Interviewer: A phenylalanine stands out on a loop of this target, a pentapeptide repeat-containing protein from Chitinophagaceae, beside a leucine and near a patch of acidic residues.

The target sequence is MERACFDDQSFDREDFTKRPFPAGEYDHCNFMHCHFAAVPLAGALFIDCTFTGCDLSNAGLHGTAFRNCSFTDCKLLGAPFDRCDPFLFAIRATGCNLELASFAGRSMKKTGFRACSLRSADFTGADLSGSLFEGCDLQGAVFANTNLEGADLRTAHNYSIDPGRNKVRKARFSLPALAGLLDVYGVRID

The starting design, a 65-residue minibinder, is MSEEYTEEYVERLRAEYERTKRKYLAVIASGSTSSKSRAKRKRLEERMITLKAQIEEAEEAIRRR

Structure prediction before any mutation:
């Protein structure tokens, strides 16, 4: 019954590394240039929240909920989204550093990533059907048992995706980056 | 990963729907006509519509088993 609720609030340049982040529900809240690096966010539920210019690198996300949240120009280095509450998990990201972030096992149908660094991100077992990777860097990103059906990777680059181990039916790729589907075979392309 | 609907999942959706409905009714009961209040009513209405659709989809999937 009793948990703190923060509705329609804005937090600007708050440094949560210097004081405890209040557990509770954040509904339609805006976090602008806030510092969450290595902060434990267990007990936080974010519904319809926006994060702009925030640093959430290595934040503690065990049991944290993100429902219909957006991240713009955020640092999300190593963010363990695979440990979040899976219930209604939904995010979108634009201009974010998601290097080494984990989305393993996440249901992320029709998720949009735009202009993100996803270098070495883990998508093992994720459902990314219908998702968009617009202008994203996927160097070293792991796709294993990943559903990419209908996903749009036409402007993504540096990916290596084994079509025999991932569902790629109707996925869209560009010709210049198509070699990324052949890396598992060790071919040479002149 | 296919979507695997369970009775527990439907129960969570229904609980979230009822929670959202309580927030919506509280905004209505406040009597506020501000633009902020109108926007919140619309946002909560849309969230309820989405949850209702998700409940219907999940219940249909369970019936097909």
């Amino acid at each position: 019954m009793e948990r703190a609720c923060f509705d329609d609030q804005s937090f600007d340049r708050e440094d949560f590394t210097k004081r405890p982040f209040p557990a509770g529900e954040y509904d339609h809240c805006n976090f602008m240039h806030c510092h969450f690096a290595a902060v434990p966010l267990a007990g936080a539920l974010f519904i319809d929240c926006t994060f702009t210019g925030c640093d959430l690198s290595n934040a503690g996300l065990h049991g944290t909920a993100f429902r219909n949240c957006s991240f713009t120009d955020c640092k999300l280095l190593g963010a363990p989204f695979d440990r979040c509450d899976p219930f209604l998990f939904a995010i979108r990201a634009t201009g974010c550093n998601l290097e080494l972030a984990s989305f393993a096992g996440r249901s992320m149908k029709k998720t949009g990533f735009r202009a993100c660094s996803l270098r070495s991100a883990d998508f093992t077992g994720a459902d990314l059907s219908g998702s968009l990777f617009e202008g994203c860097d996927l160097q070293g990103a792991v796709f294993a048992n990943t559903n990419l059906e209908g996903a749009d990777l036409r402007t993504a680059h540096n990916y290596s995706i084994d079509p025999g181990r991932n569902k790629v039916r109707k996925a869209r790729f560009s010709l210049p980056a198509l070699a990324g589907l052949l890396d598992v075979y060790g071919v040479r392309i002149d | 990963m296919s979507e695997e609907y369970t009775e527990e999942y439907v129960e969570r959706l229904r609980a979230e729907y009822e929670r959202t409905k309580r927030k919506y009714l509280a905004v209505i009961a406040s009597g506020s006509t501000s633009s902020k209040s109108r926007a919140k009513r619309k946002r909560l209405e849309e969230r309820m519509i989405t949850l209702k659709a998700q409940i219907e989809e999940a219940e249909e999937a369970i019936r097909r088993r």

What sits against that phenylalanine?

Designer: The binder's first helix, where Y9, R12 and L13 rest on target F87. Every structure here, and every verdict on whether binding rises, falls or holds, is computed rather than measured. Mutated residues are always the binder's, and the partners they touch are the target's. Each design is compared with the best so far, the reference.

Interviewer: E16 in the first helix forms a salt bridge with R67, and R47 in the second bridges D27 and D48. Could E16→W/R47→H boost binding?

Designer: No, predicted binding falls. W16 lies against L45, I47, R67, F87 and L88, while H47 hydrogen-bonds to D48. The extra packing may not repay the salt bridges given up at both positions.

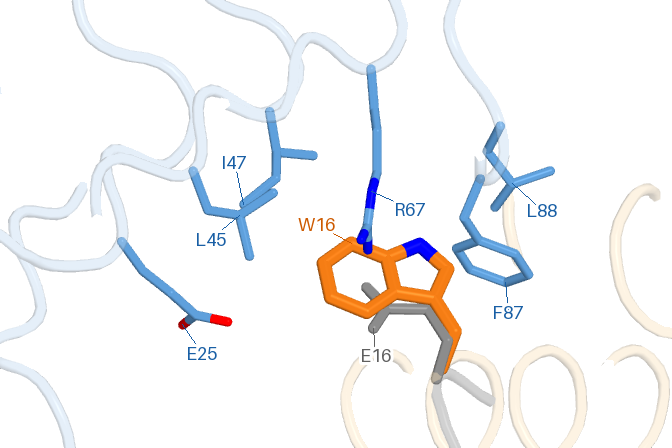
E16→W with target I47, R67, F87 and L88, showing the old side chain in gray, the new in orange and target residues in blue. The close-ups each come from a single predicted structure, whose polar contacts are dashed; a bond that most other predictions lack is treated as absent in the text.

Interviewer: L13 touches F87 and L88, R47 pairs with D27 and D48, and L51 grazes L88. True or false: L13→F/R47→Y/L51→V would outperform the reference.

Designer: False, it is predicted to do far worse. No reliable binding arrangement emerges, so there are no contacts to explain why.

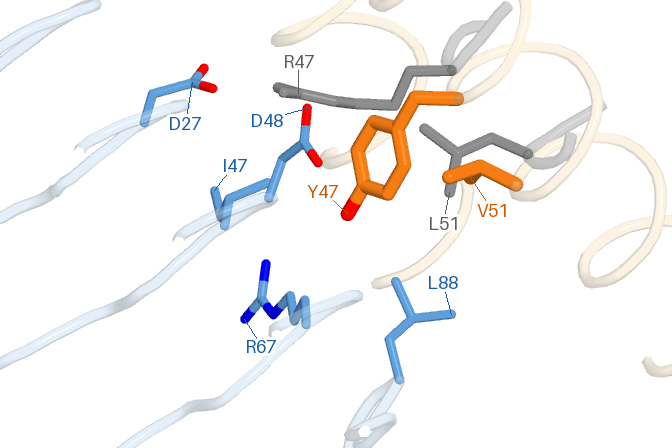
R47→Y and L51→V with target D27, D48 and L88.

Interviewer: K40, in the second helix, bridges D7 and D8. Would K40→M/R47→Y, also replacing the partner of D27 and D48, mature affinity?

Designer: No, predicted affinity erodes sharply, and the binder's placement is again uncertain. Both mutations remove positive charge facing aspartates, a plausible cause.

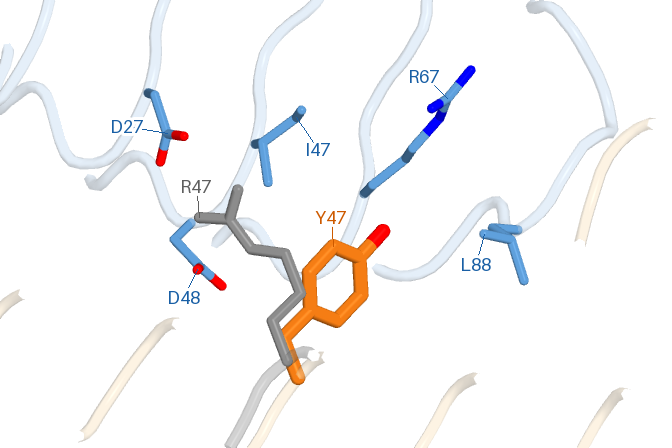
R47→Y with target D27 and D48.

Interviewer: R19, in the first helix, bridges E25 but lies near the positive R3 and R67. Q54, in the second, brushes L88. Should R19→H/Q54→K bind worse?

Designer: No, it should bind better, and it becomes the reference. H19 hydrogen-bonds to R3 and E25, K54 rests on L88, and E16 gains contacts with R3 and F87. A largely neutral histidine probably relieves repulsion, though either mutation could be responsible.

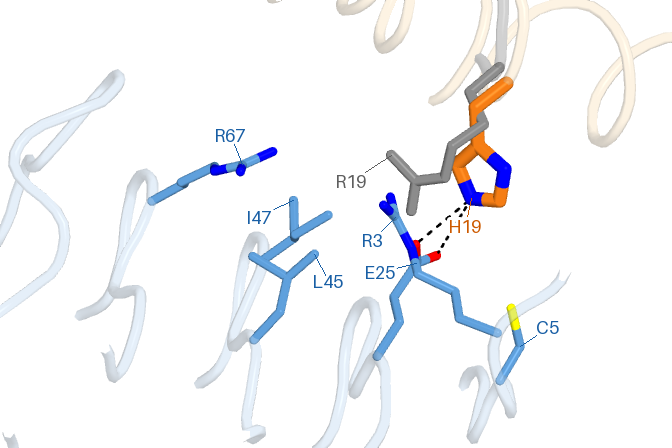
R19→H with target R3, E25 and R67.

Interviewer: Now H19 holds R3 and E25, K40 holds D7 and D8, and R43, in the second helix, bridges D8 and D27 while touching H28. Does H19→F/K40→Y/R43→T leave binding unchanged?

Designer: No, computed binding drops steeply. The binder sits differently, with none of the new residues in lasting contact, perhaps because none can offer the acids a positive charge.

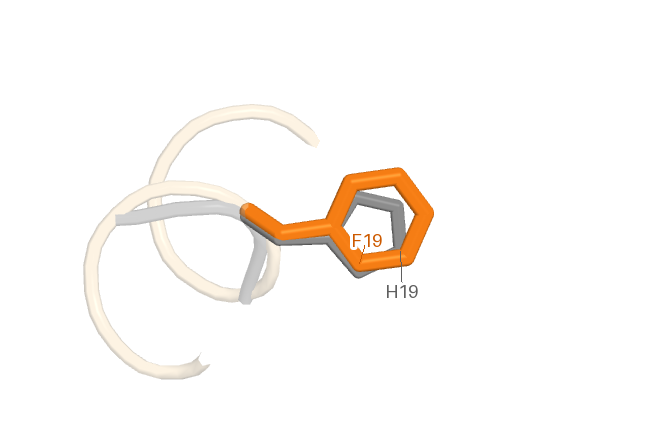
H19→F, with the old binder laid onto the new pose and no target residue close enough to draw.

Interviewer: L13 touches F87 and L88, E16 bridges R3 and R67, and K54 meets L88. Could L13→I/E16→R/K54→E strengthen binding?

Designer: No, it likely weakens it greatly. I13 keeps only F87, E54 loses the target, and H19 loses R3. R16 reaches E25 but brings positive charge beside R67, so repulsion may compound the lost packing.

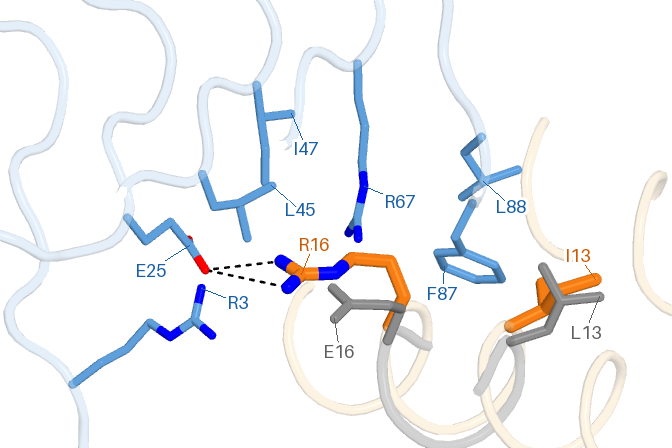
E16→R and L13→I with target E25, R67, F87 and L88.

Interviewer: E3, in a loop, skims S107, and L51 skims L88. K23, in the first helix, bridges D7, E25 and D27. Would E3→R/K23→I/L51→Q beat the reference?

Designer: No, the prediction puts it far behind. I23 hardly reaches E25, R3 and Q51 of the binder make no stable contact, and K40 and R43 lose D8. Removing the lysine amid the acids is the likeliest cause.

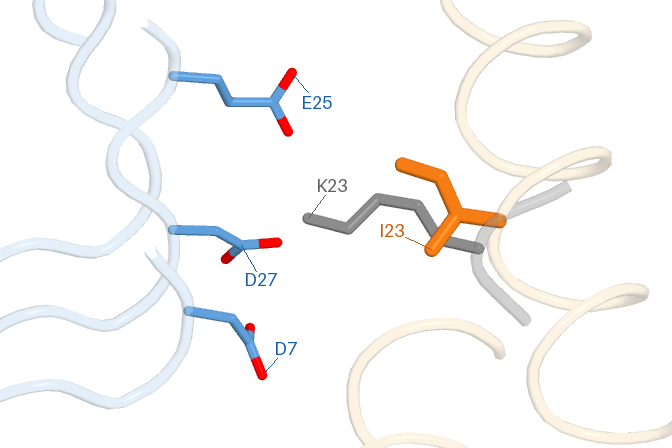
K23→I with target D7, E25 and D27.

Interviewer: E16 pairs with R3 and R67, and R47 with D27 and D48. Is E16→K/R47→Y affinity-maturing?

Designer: No, modelled affinity falls a long way, with no dependable pose. Every design carrying R47→Y shares that fate, which casts suspicion on it, although it never appears alone.

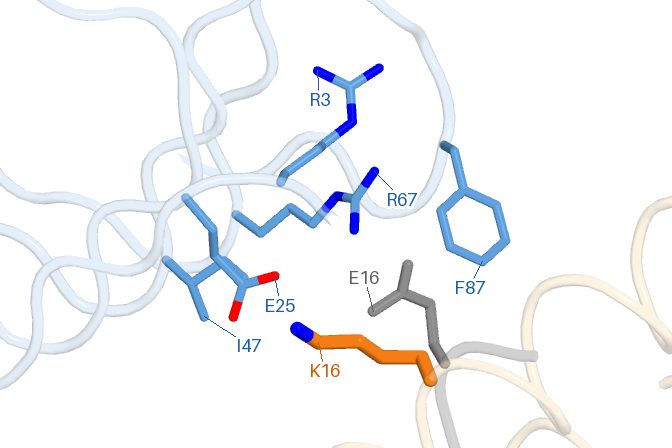
E16→K with target R3, R67 and F87.

Interviewer: R43 engages D8, D27 and H28, and its neighbor L44 just reaches D27. Should we expect weaker binding from R43→Q/L44→Q?

Designer: Yes, expect much weaker binding. Neither glutamine keeps a contact, and the binder shifts, separating L13 from L88, E16 from F87 and K40 from D8. The arginine may help position both helices.

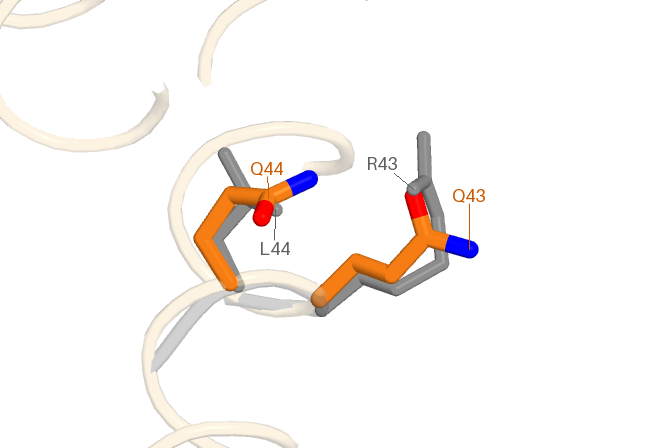
R43→Q and L44→Q, with the old binder laid onto the new pose and no target residue near enough to draw.

Interviewer: R12 bridges D85 and touches F87, close to R67. E16 bridges R3 and R67. Does binding hold level with R12→K/E16→K?

Designer: No, it is predicted to plunge. K12 keeps F87 but loses D85, and H19 loses R3. K16 sits near R67, probably turning attraction into repulsion.

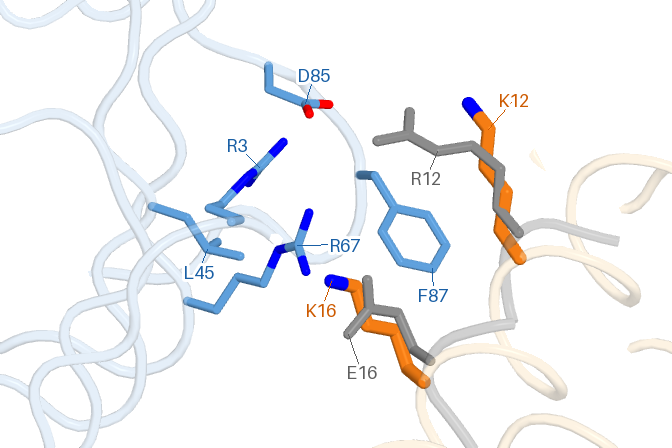
E16→K and R12→K with target R3, R67, D85 and F87.

Interviewer: R12 contacts D85 and F87, K40 bridges D7 and D8, and L51 is at the edge of L88. Could R12→N/K40→R/L51→I improve binding?

Designer: No, computed binding declines. N12 retains only F87, R40 only D8, and I51 nothing steady. Keeping a charge does not guarantee keeping its partners, and the lost salt bridges may explain the decline.

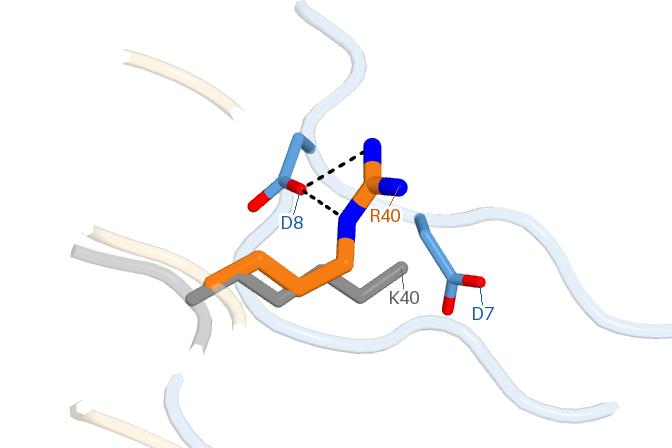
K40→R with target D7 and D8.

Interviewer: R12 still meets D85 and F87, E16 meets R3, R67 and F87, and K52, in the second helix, has no regular partner. True or false: R12→Q/E16→F/K52→Q would outperform the reference.

Designer: True, according to the prediction, and it is the new reference. F16 nestles against I47, R67, F87 and L88. Q12 keeps F87, Q52 stays free, and H19 loses R3. Aromatic packing and less positive charge near R67 plausibly outweigh the lost salt bridges. Tryptophan reached the same patch in a losing design, but that one also lacked R47.

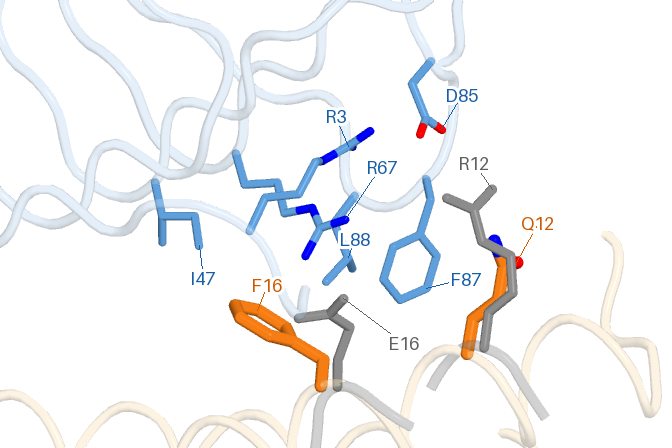
E16→F and R12→Q with target I47, R67, D85, F87 and L88.

Interviewer: I28 and S30, in the first helix, have no lasting target contact. Would I28→V/S30→T mature affinity?

Designer: No, predicted affinity stays about flat, so the reference stands. The similar replacements also remain off the interface.

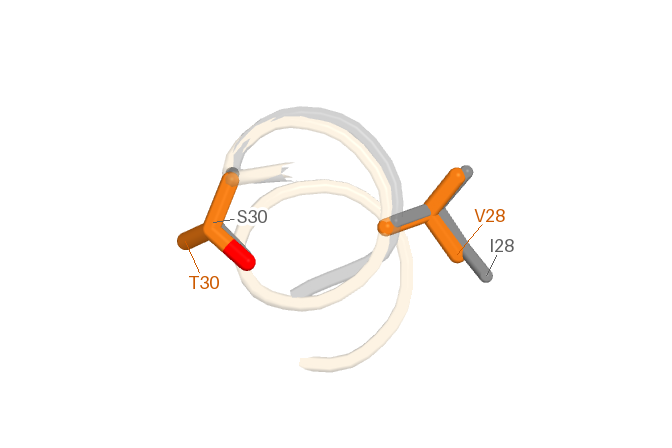
I28→V and S30→T, with no target residue close enough to draw.

Interviewer: K42 and E56, in the second helix, also lack steady partners. Should K42→E/E56→D bind worse?

Designer: No, it should bind about the same, and the reference is kept. Neither new residue engages the target, which probably explains why a charge reversal is tolerated.

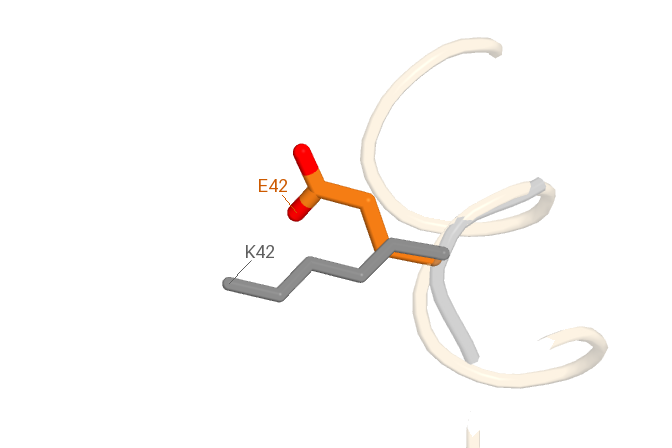
K42→E, with no target residue within drawing range.

Interviewer: S2, in a loop, and K36, in the second helix, make no consistent contact. Does S2→E/K36→A leave binding unchanged?

Designer: Yes, essentially unchanged in the model, so neither mutation is carried forward. A36 stays clear, and E2 only brushes K109, apparently too lightly to matter.

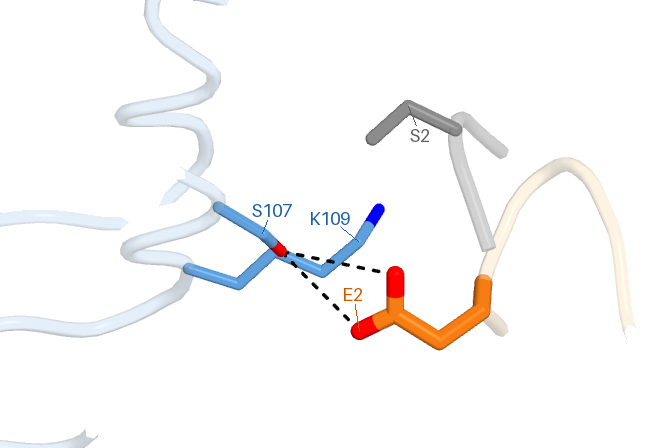
S2→E with target S107 and K109, the old binder laid onto the new pose.

Interviewer: L13 rests on F87 and L88, and L44 grazes D27. Could L13→M/L44→A boost binding?

Designer: No, it likely reduces it. Y9 gains a hydrogen bond to the L88 backbone, but M13 loses L88, A44 has no partner, and K40 loses D8. Isoleucine at 13 missed L88 too, suggesting that leucine's shape suits this spot.

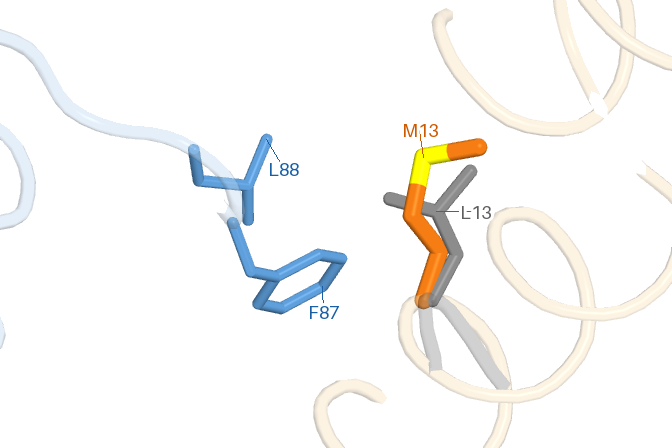
L13→M with target F87 and L88.

Interviewer: R22, in the first helix, is off the interface, R43 holds D8, D27 and H28, and L44 skims D27. Would R22→K/R43→D/L44→F come out ahead?

Designer: No, it is predicted to trail badly. K22 stays free and F44 scarcely meets D27. D43 hydrogen-bonds to H28, but the arginine's salt bridges vanish and K40 loses D7. A carboxylate is probably unwelcome among aspartates.

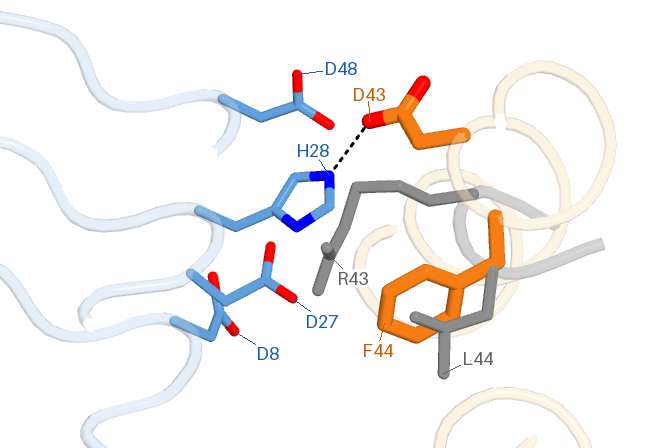
R43→D and L44→F with target D8, D27 and H28.

Interviewer: F16 covers I47, R67, F87 and L88, R43 engages D8, D27 and H28, and K54 touches L88. Would F16→V/R43→L/K54→R count as affinity maturation?

Designer: No, computed affinity erodes severely. R54 keeps L88, but V16 reaches only F87 and L43 only H28. Valine seems too small to span the patch, and leucine cannot form salt bridges.

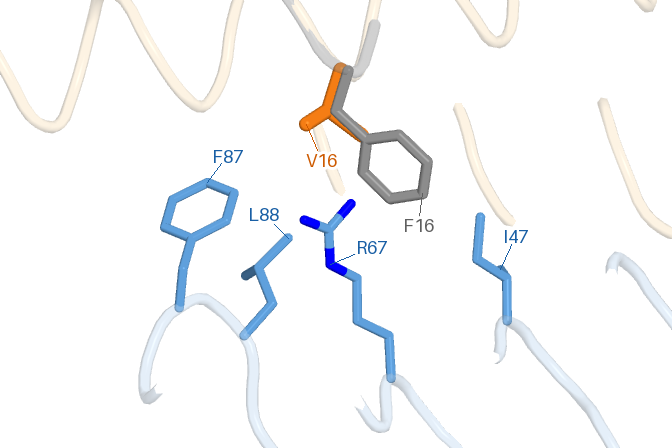
F16→V with target I47, R67, F87 and L88.

Interviewer: Which design is best overall?

Designer: The one combining R19→H/Q54→K with R12→Q/E16→F/K52→Q. It is predicted to bind far better than the start, with a confidently modelled interface.

Its sequence is MSEEYTEEYVEQLRAFYEHTKRKYLAVIASGSTSSKSRAKRKRLEERMITLQAKIEEAEEAIRRR

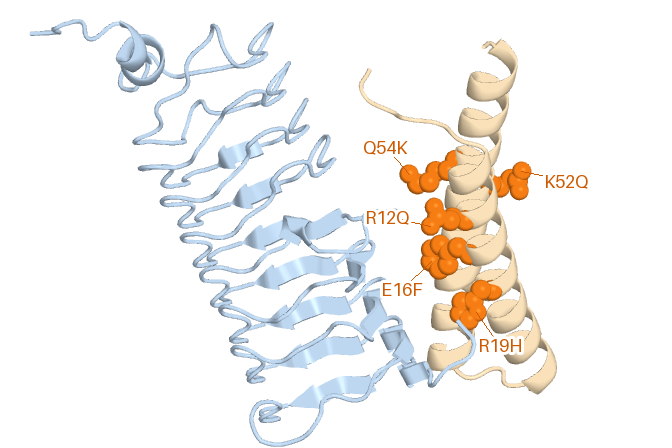
The final complex, with the target pale blue, the binder pale orange and side chains that differ from the start as orange spheres.

Interviewer: What does this target want from a binder?

Designer: The predictions favor hydrophobic packing on one side and positive charge on the other, though mutations came in groups, so individual roles are inferred. Around target F87 and L88, they favor phenylalanine at binder position 16 and leucine at 13, supported by Y9, Q12 and K54. Histidine at 19 supplies a hydrogen bond to E25. Binder K23, K40, R43 and R47 pair with the acidic patch of D7, D8, E25, D27 and D48.

They disfavor neutralizing or reversing those positive charges, placing lysine or arginine at 16 beside target R67, and shrinking that position to valine. The substitutions tried away from the interface, at 28, 30, 36, 42 and 56, make little predicted difference.